The target was the bAvd-like domain-containing protein from Cloacibacillus porcorum: MVGKKSELTIITKAKELTDYIFVATESSPKKYRYTFTARLQNKSLEVVETLYAANDVYIGGGESSKRYERRLDLQHKALTDLKVIDYLSFVASERGCLLKRQYEHLSELISDCSNLLGAWINSDKKRFASRT

The starting antibody Fv, numbered sequentially along each chain (H: heavy, L: light, with target residues left unprefixed), was: VH: EVQLVESGGGLVQPGGSLRLSCAASGFTLNTYYMHWVRQAPGKGLEWVARIRAGSGSTNYADSVKGRFTISADTSKNTAYLQMNSLRAEDTAVYYCARVREPWINRELAYWGQGTLVTVSS VL: DIQMTQSPSSLSASVGDRVTITCRASQDIISLLAWYQQKPGKAPKLLIYSADTLQSGVPSRFSGSGSGTDFTLTISSLQPEDFATYYCQQSFSRVYTFGQGTKVEIK

Structure prediction before any mutation:
């Protein structure tokens, strides 16, 4: 089922995004350390944290409508954070904090995460709809 | 209404070049992935390339890498496929396609009518 | 590259028949699979996305199933307008690949 495999795969992919952000920002100019660098690193860690939190919300059994809404909110928060990471990495490349080639690679990793997260959201909607 | 209109196809000799255009209407390119997919006469579909219009991020099929360049001009709401060093096996109908949702590089929900490229002596 | 293998390559069926087309991926693609219909002289049309979700405007006689490596497109009651070639396509990889196609002919 997409739910269980998507949870593992999406979290793994989000960790790959985080790893690359840390690698890419290692050589960034010090003047961006507390702006672009810190925000990119922190946001990518928040995505991983949010995905773990979403995975921990049980949506089986009774009283599941409220838990489903919570899990869906977390999944959409992660999607929003991915868009913010995309924007920040674009502006960072325009300001010389990241290389253009680094932004291009980041946009690919963000796309991979968004694709898998979208699949997870769809799987949850079907599972919940079939129970109600 | 989302529409994609390809143009620029035609007859060209091997080693020649062509530039295909995909004019988009009913949406703005900026947040979408745009793709080119080709189909040789009597054959199946073959993915060629994609671009994320806003970032300029691209990927290519191995069969066209180094010869084809996908690009986008968001001010003209148009994607392009520059095809160089054309070979007979590049003969196909070329479709441009857009993904179903913004920001997500997945299903190709919108397709143009296609433009024929013929590479022959 | 992820290879997508469709079966059968072609089939003939009567109006009202249940038709099943399969698609196998060379590796686990989770549910990142789409089905397209293409009629002669026309562009492909998206039928199913995420393996089993019907695209808006597609008749309910079409359905998809599967995950991992094995996927199925089913037409529950074949109609004359369903004469077409059907393609599966994976979007798990950044390099998209299509199956070779399945031609459905009406007897």
């Amino acid at each position: 089922m997409v739910g269980k495999k998507s949870e593992l795969t999406i979290i793994t992919k989000a960790k790959e995004l985080t790893d690359y952000i840390f690698v890419a920002t290692e050589s960034s100019p010090k003047k961006y350390r507390y702006t672009f660098t810190a925000r990119l690193q922190n946001k990518s860690l928040e995505v991983v944290e949010t995905l773990y939190a979403a995975n921990d919300v049980y949506i089986g059994g009774g009283e599941s409508s409220k838990r489903y809404e919570r899990r869906l909110d977390l999944q959409h928060k992660a999607l929003t954070d991915l868009k913010v990471i995309d924007y920040l990495s674009f502006v960072a490349s325009e300001r010389g904090c990241l290389l253009k080639r680094q932004y291009e690679h980041l946009s690919e990793l963000i796309s991979d995460c968004s694709n898998l997260l979208g699949a997870w959201i769809n799987s949850d909607k079907k599972r919940f709809a079939s129970r109600t | 209404e989302v529409q994609l209109v390809e143009s620029g196809g035609g007859l060209v000799q091997p080693g020649g070049s062509l530039r295909l255009s995909c004019a988009a209407s009913g949406f703005t390119l900026n947040t979408y992935y745009m793709h080119w997919v080709r189909q040789a006469p009597g054959k199946g579909l073959e993915w060629v390339a994609r671009i994320r219009a806003g970032s300029g991020s691209t990927n290519y099929a191995d069969s066209v890498k180094g010869r084809f360049t996908i690009s986008a001009d968001t001010s003209k709401n148009t994607a392009y496929l520059q095809m160089n060093s054309l070979r007979a096996e590049d003969t196909a109908v070329y479709y441009c396609a857009r993904v179903r949702e913004p920001w997500i590089n997945r299903e190709l929900a919108y397709w143009g009518q296609g433009t024929l490229v013929t590479v022959s002596s | 590259d992820i290879q997508m293998t469709q079966s059968p390559s072609s089939l003939s069926a009567s109006v009202g028949d249940r038709v099943t087309i399969t698609c196998r991926a060379s590796q686990d693609i989770i549910s990142l699979l789409a089905w397209y219909q293409q009629k002669p002289g026309k562009a492909p049309k998206l039928l199913i996305y995420s393996a089993d979700t019907l695209q808006s405007g597609v008749p309910s006689r079409f359905s998809g199933s599967g995950s991992g490596t094995d996927f199925t497109l089913t037409i529950s009651s074949l109609q004359p307008e369903d004469f077409a070639t059907y393609y599966c396509q994976q979007s798990f990889s950044r390099v998209y690949t299509f199956g070779q196609g399945t031609k459905v002919e009406i007897k």

Nothing was measured at the bench; every structure and every effect on binding came from a model.

## Design 1

We begin with H:S55H and L:R94K. H:Ser55, in CDR-H2, made a backbone hydrogen bond to Lys100 and lay against Tyr103, while L:Arg94, in CDR-L3, formed salt bridges with Glu108 and Asp112. The pair was classed as reducing predicted affinity, so the starting antibody remained the current lead. The variant could not be placed reliably, which left the cause open.

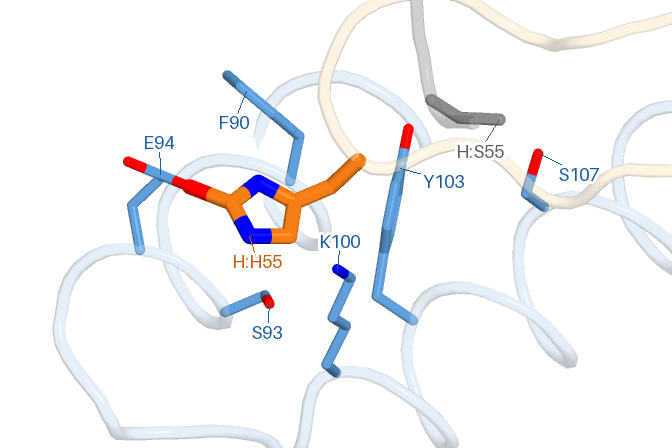
H:S55H near Lys100 and Tyr103, with the old side chain gray, the new one orange and target residues blue. Here and below, any dashes link polar atoms that lie close in one sampled model; the text follows the consensus of the predictions, so the two can differ.

## Design 2

Next came H:G54R, at a CDR-H2 glycine with no lasting target contact. With this replacement, binding was predicted to improve greatly, and the variant became the current lead. The arginine formed a salt bridge with Asp86 and rested against Phe90 and Tyr103. Its long chain and charged tip probably suited this aromatic patch bordered by an acid.

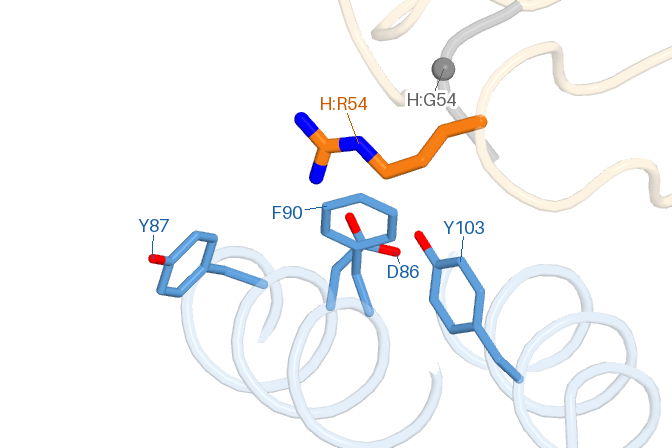
H:G54R with Asp86, Phe90 and Tyr103.

## Design 3

This design combined H:R106L and L:I30L. H:Arg106, in CDR-H3, hydrogen-bonded to and leaned on Asn115; L:Ile30, in CDR-L1, grazed Thr9 and Leu116. Predicted affinity came out ahead of the current lead, and both were carried forward. H:Leu106 still packed against Asn115, and L:Leu30 brushed Ser6 and Leu116. The arginine's hydrogen bonds seemed dispensable, but the contacts did not explain the gain.

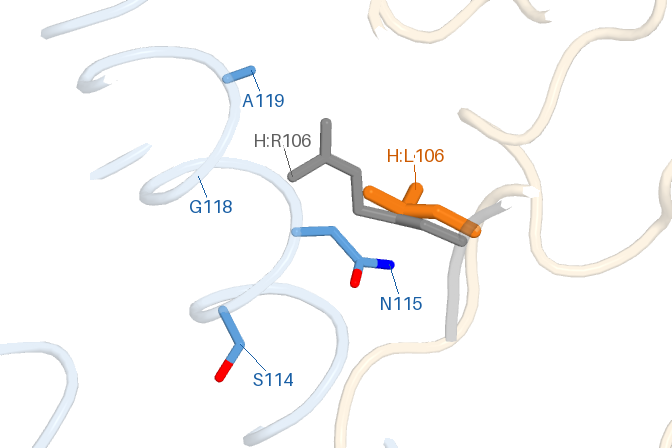
H:R106L with Asn115 and Ala119.

## Design 4

H:R54L changed the arginine touching Asp86, Phe90 and Tyr103, and H:G56D changed a glycine that skimmed Glu104. The variant was a worse predicted binder than the current lead and was dropped. H:Leu54 retained only Phe90, and H:Asp56 just reached Lys100. Losing the salt bridge was a plausible cause, though the new acid may have contributed.

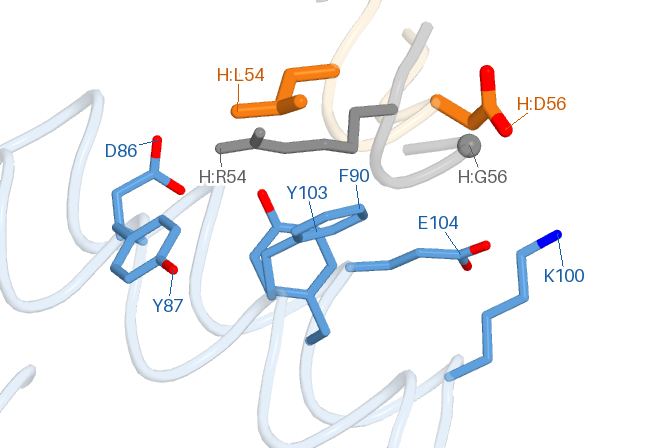
H:R54L and H:G56D with Asp86, Phe90 and Lys100.

## Design 5

Here the replacements were H:S57T and H:L106N. H:Ser57 hydrogen-bonded to and packed against Glu108, and H:Leu106 rested on Asn115. The modelled hold on the target was essentially unchanged, so the current lead stayed. Threonine kept the hydrogen bond and added packing on Glu104, whereas asparagine hardly met Asn115. Small gains and losses may have cancelled.

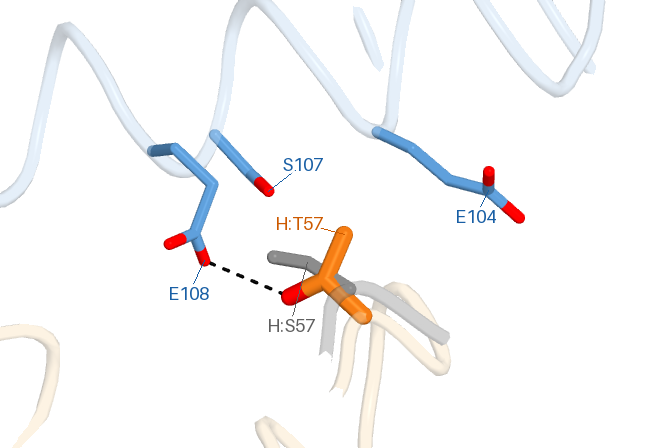
H:S57T with Glu104 and Glu108.

## Design 6

H:Y33W and L:Y96W enlarged two aromatic residues. H:Tyr33, in CDR-H1, lay against Ser111, while L:Tyr96 had no persistent target contact. Of the current lead and the variant, the better predicted binder was the variant, which took over. H:Trp33 covered both Glu108 and Ser111, and nearby CDR-H2 gained hydrogen bonds to Ser107 and Glu104. The broader ring may have fitted the helix better, although L:Trp96, still off the target, could have helped indirectly.

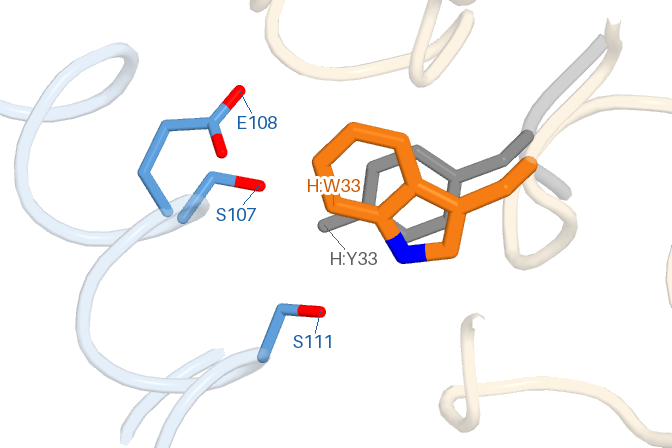
H:Y33W with Glu108 and Ser111.

## Design 7

We turn to H:R50Y and H:S55T. H:Arg50 formed a salt bridge with Glu108, and H:Ser55 now packed on Tyr103 and hydrogen-bonded to Ser107. The model classed this pair as affinity-reducing, and it was set aside. The tyrosine made no stable contact, and the threonine kept only Tyr103. H:Arg52 and H:Arg54 each lost a hydrogen bond too, suggesting a wider disturbance of the loop.

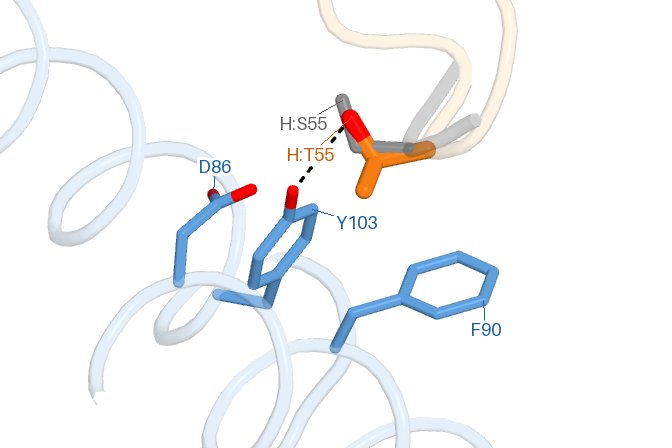
H:S55T with Phe90 and Tyr103, the old binder laid onto the new pose.

## Design 8

In CDR-L2, L:S50K replaced a serine hydrogen-bonded to Asn122, and L:D52T replaced an aspartate lying against Lys126. With these introduced, binding was predicted to stay about the same, and neither was kept. The lysine packed on Ala119 and Asn122, and the threonine made a backbone hydrogen bond to Lys126. This edge of the site apparently accepted one contact in exchange for another.

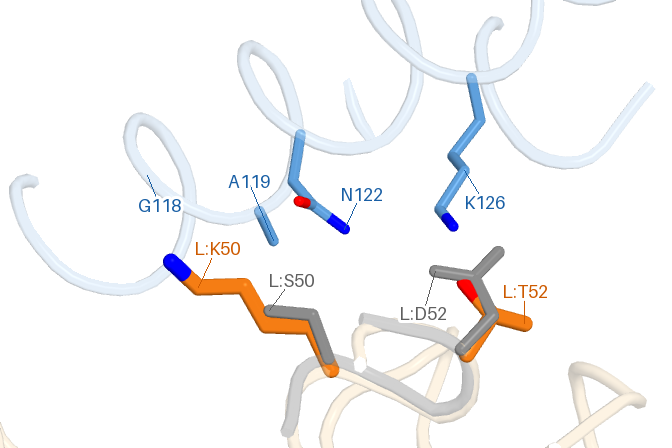
L:S50K and L:D52T with Ala119, Asn122 and Lys126.

## Design 9

H:G56R put a long, positive side chain where glycine grazed Glu104. Its computed affinity came out even with the current lead, which stayed in place. The arginine also merely grazed Glu104 and formed no salt bridge. A nearby opposite charge was apparently not enough.

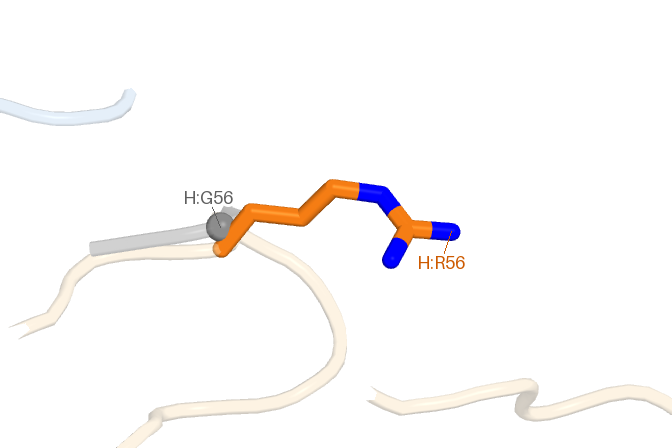
H:G56R, with no target residue close enough to be drawn.

## Design 10

This design paired H:R52T with L:L30Q. H:Arg52 made a salt bridge with Asp86 and a hydrogen bond to Ser107; L:Leu30 lightly touched Lys5, Ser6 and Leu116. The variant was predicted to be a worse binder than the current lead and was discarded. The threonine only brushed Ser107, the glutamine hydrogen-bonded to Thr9, and H:Trp33 and H:Ser57 each lost a contact. Either replacement could have unsettled the fit.

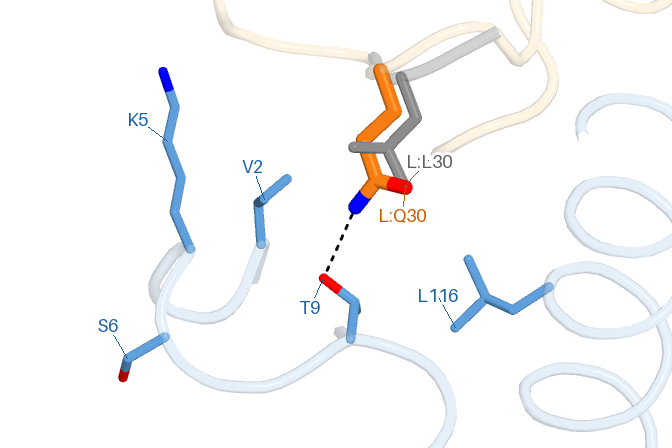
L:L30Q with Lys5, Thr9 and Leu116.

## Design 11

H:R50F changed the arginine paired with Glu108, while H:T58N changed a threonine that skimmed the same glutamate. The predicted grip stayed much as it was, and so did the current lead. Phenylalanine made no lasting contact, and asparagine still skimmed Glu108. This salt bridge therefore looked expendable, which cast some suspicion on H:S55T in design 7.

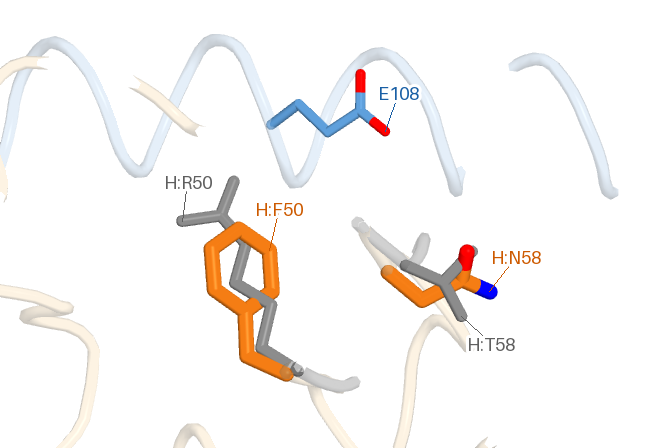
H:T58N and H:R50F with Glu108.

## Design 12

Next were H:S57A and H:E101D. H:Ser57 hydrogen-bonded to the Glu104 backbone and packed on Glu108, whereas H:Glu101, in CDR-H3, had no regular target contact. Between the two antibodies, the model favored the variant, and it became the current lead. Alanine nestled against both target glutamates, while the aspartate stayed off the target. H:Trp33 gained a hydrogen bond to Ser111, H:Asn59 replaced H:Arg50 as a partner of Glu108, and H:Ile104 met Gly118. The loops may have settled more snugly, through either replacement.

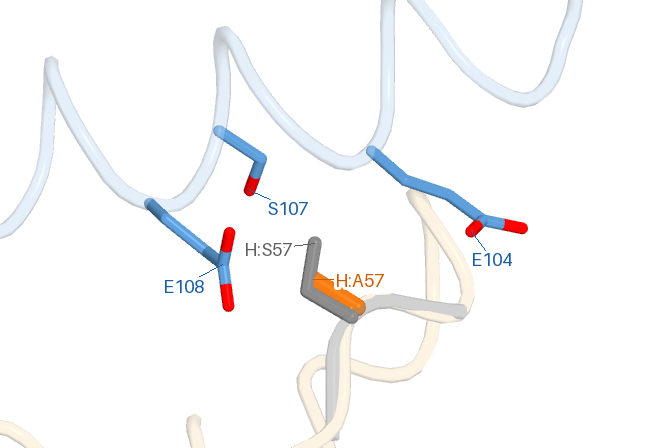
H:S57A with Glu104 and Glu108.

## Design 13

H:W103H came with L:R94K. H:Trp103, in CDR-H3, packed on Lys83 and Asp86 and made a backbone hydrogen bond to Ser114; L:Arg94 bridged Glu108 and Asp112. The predicted classification was affinity-reducing, and the pair was dropped. Histidine kept only Lys83, and lysine only Glu108. The smaller ring probably covered too little surface, and lysine's single amine may have been unable to span two acids as arginine did.

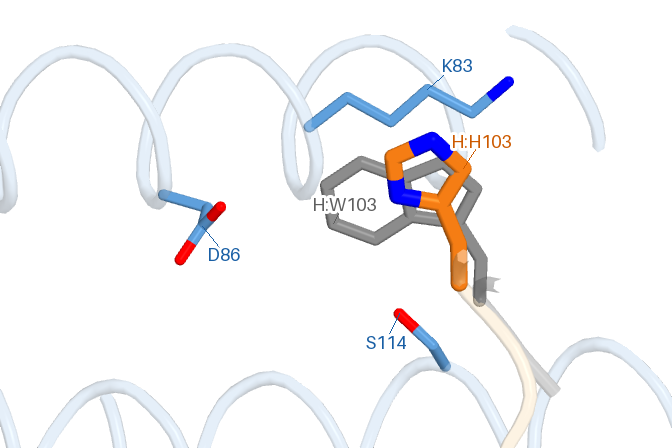
H:W103H with Lys83, Asp86 and Ser114.

## Design 14

H:G56L tried a hydrophobic side chain at the glycine beside Glu104. With it, binding was expected to remain about level, and the current lead was retained. Leucine, like arginine before it, scarcely touched Glu104. The side chain here probably pointed mostly toward solvent.

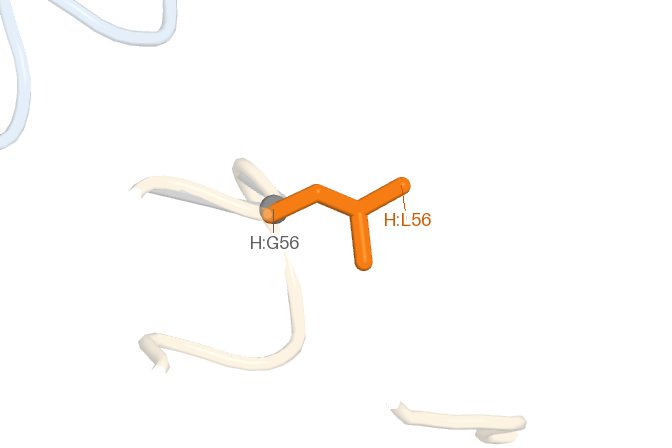
H:G56L, with no target residue near enough to be shown.

## Design 15

H:S55V and H:G56E changed adjacent residues: the serine contacting Tyr103 and Ser107, and the glycine near Glu104. Modelled affinity came out behind the current lead, so neither was adopted. Valine packed on Tyr103, Glu104 and Ser107 but had no hydroxyl to bond with, and neighboring contacts fell away. The new glutamate grazed Glu104, so charge repulsion may also have mattered.

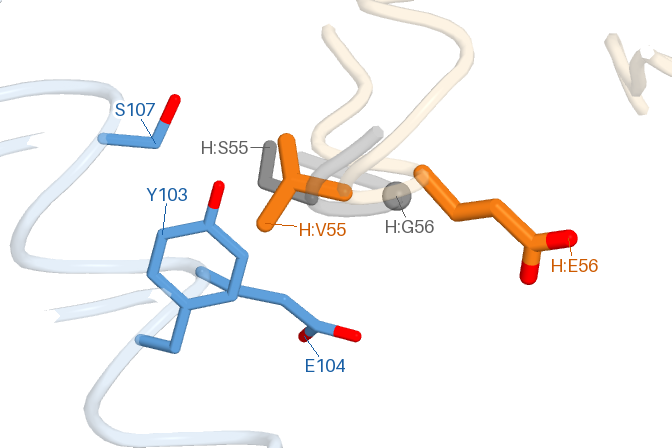
H:S55V and H:G56E with Tyr103, Glu104 and Ser107.

## Design 16

H:S55Q lengthened that same serine, and L:L32G removed a CDR-L1 side chain that brushed Leu116 and Ala119. This variant was a far worse predicted binder than the current lead and was discarded. Glutamine hydrogen-bonded to Asp86 and Tyr103, but H:Arg52 and H:Arg54 both lost their bonds to Tyr103. The glycine made no stable contact, and L:Arg94 came close to the like-charged Lys13. Crowding in CDR-H2, a cavity in the light chain, or both could have been responsible.

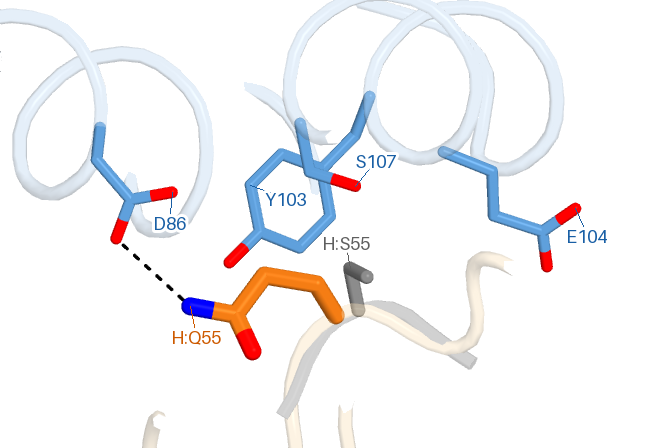
H:S55Q with Asp86, Tyr103 and Ser107.

## Design 17

H:R52G removed the arginine bonded to Asp86 and Tyr103, and H:L106V shortened the leucine on Asn115. The computed hold on the target hardly changed, and the current lead stood. Valine still packed on Asn115, while glycine had no lasting contact. Perhaps H:Arg54 sufficed for Asp86; in any case, the lost salt bridge alone seemed unlikely to explain design 10.

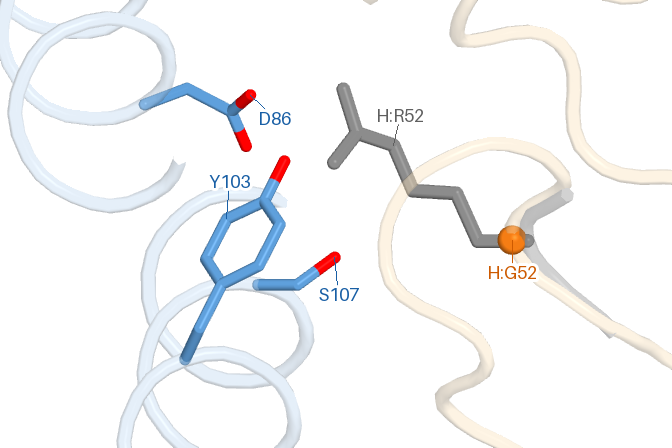
H:R52G with Asp86, Tyr103 and Ser107.

## What the predictions favored

The best overall was design 12, carrying H:Y33W, H:G54R, H:S57A, H:E101D, H:R106L, L:I30L and L:Y96W. It was predicted to bind far better than the start, with a confidently modelled interface: VH: EVQLVESGGGLVQPGGSLRLSCAASGFTLNTYWMHWVRQAPGKGLEWVARIRARSGATNYADSVKGRFTISADTSKNTAYLQMNSLRAEDTAVYYCARVRDPWINLELAYWGQGTLVTVSS VL: DIQMTQSPSSLSASVGDRVTITCRASQDILSLLAWYQQKPGKAPKLLIYSADTLQSGVPSRFSGSGSGTDFTLTISSLQPEDFATYYCQQSFSRVWTFGQGTKVEIK

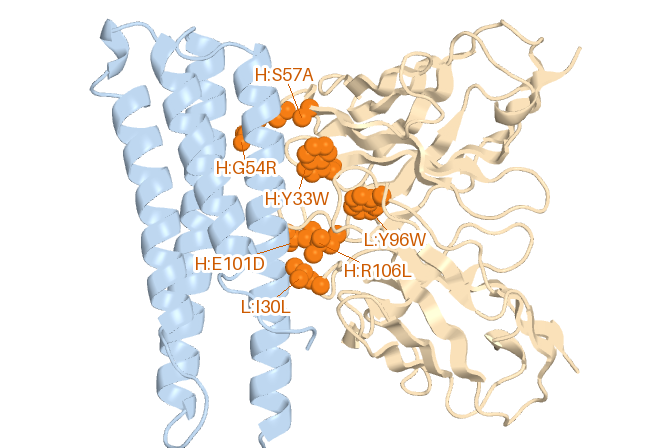
The final complex, with the target pale blue, the binder pale orange and the side chains changed from the start as orange spheres.

The predictions most clearly favored arginine at H:54, reaching Asp86, Phe90 and Tyr103; this was the only gain traced to a single replacement. Around it, they favored serine at H:55 against Tyr103 and Ser107, alanine or a similarly small residue at H:57, and tryptophan at H:33 over Ser111. Farther along, the preferred design used tryptophan at H:103 on Lys83 and Asp86, arginine at L:94 across Glu108 and Asp112, and leucine at L:30 by Lys5 and Thr9. Leucine at H:106 packed on Asn115, though valine and asparagine were tolerated.

The changes to avoid, each seen only in pairs, were larger residues at H:55, acids at H:56, lysine at L:94, leucine at H:54, histidine at H:103 and glycine at L:32. The salt bridges of H:Arg50 and H:Arg52 could each be lost without a clear predicted cost. What the model favored on these helices was charged side chains that actually reached their partners, with small residues where CDR-H2 lay close to the surface.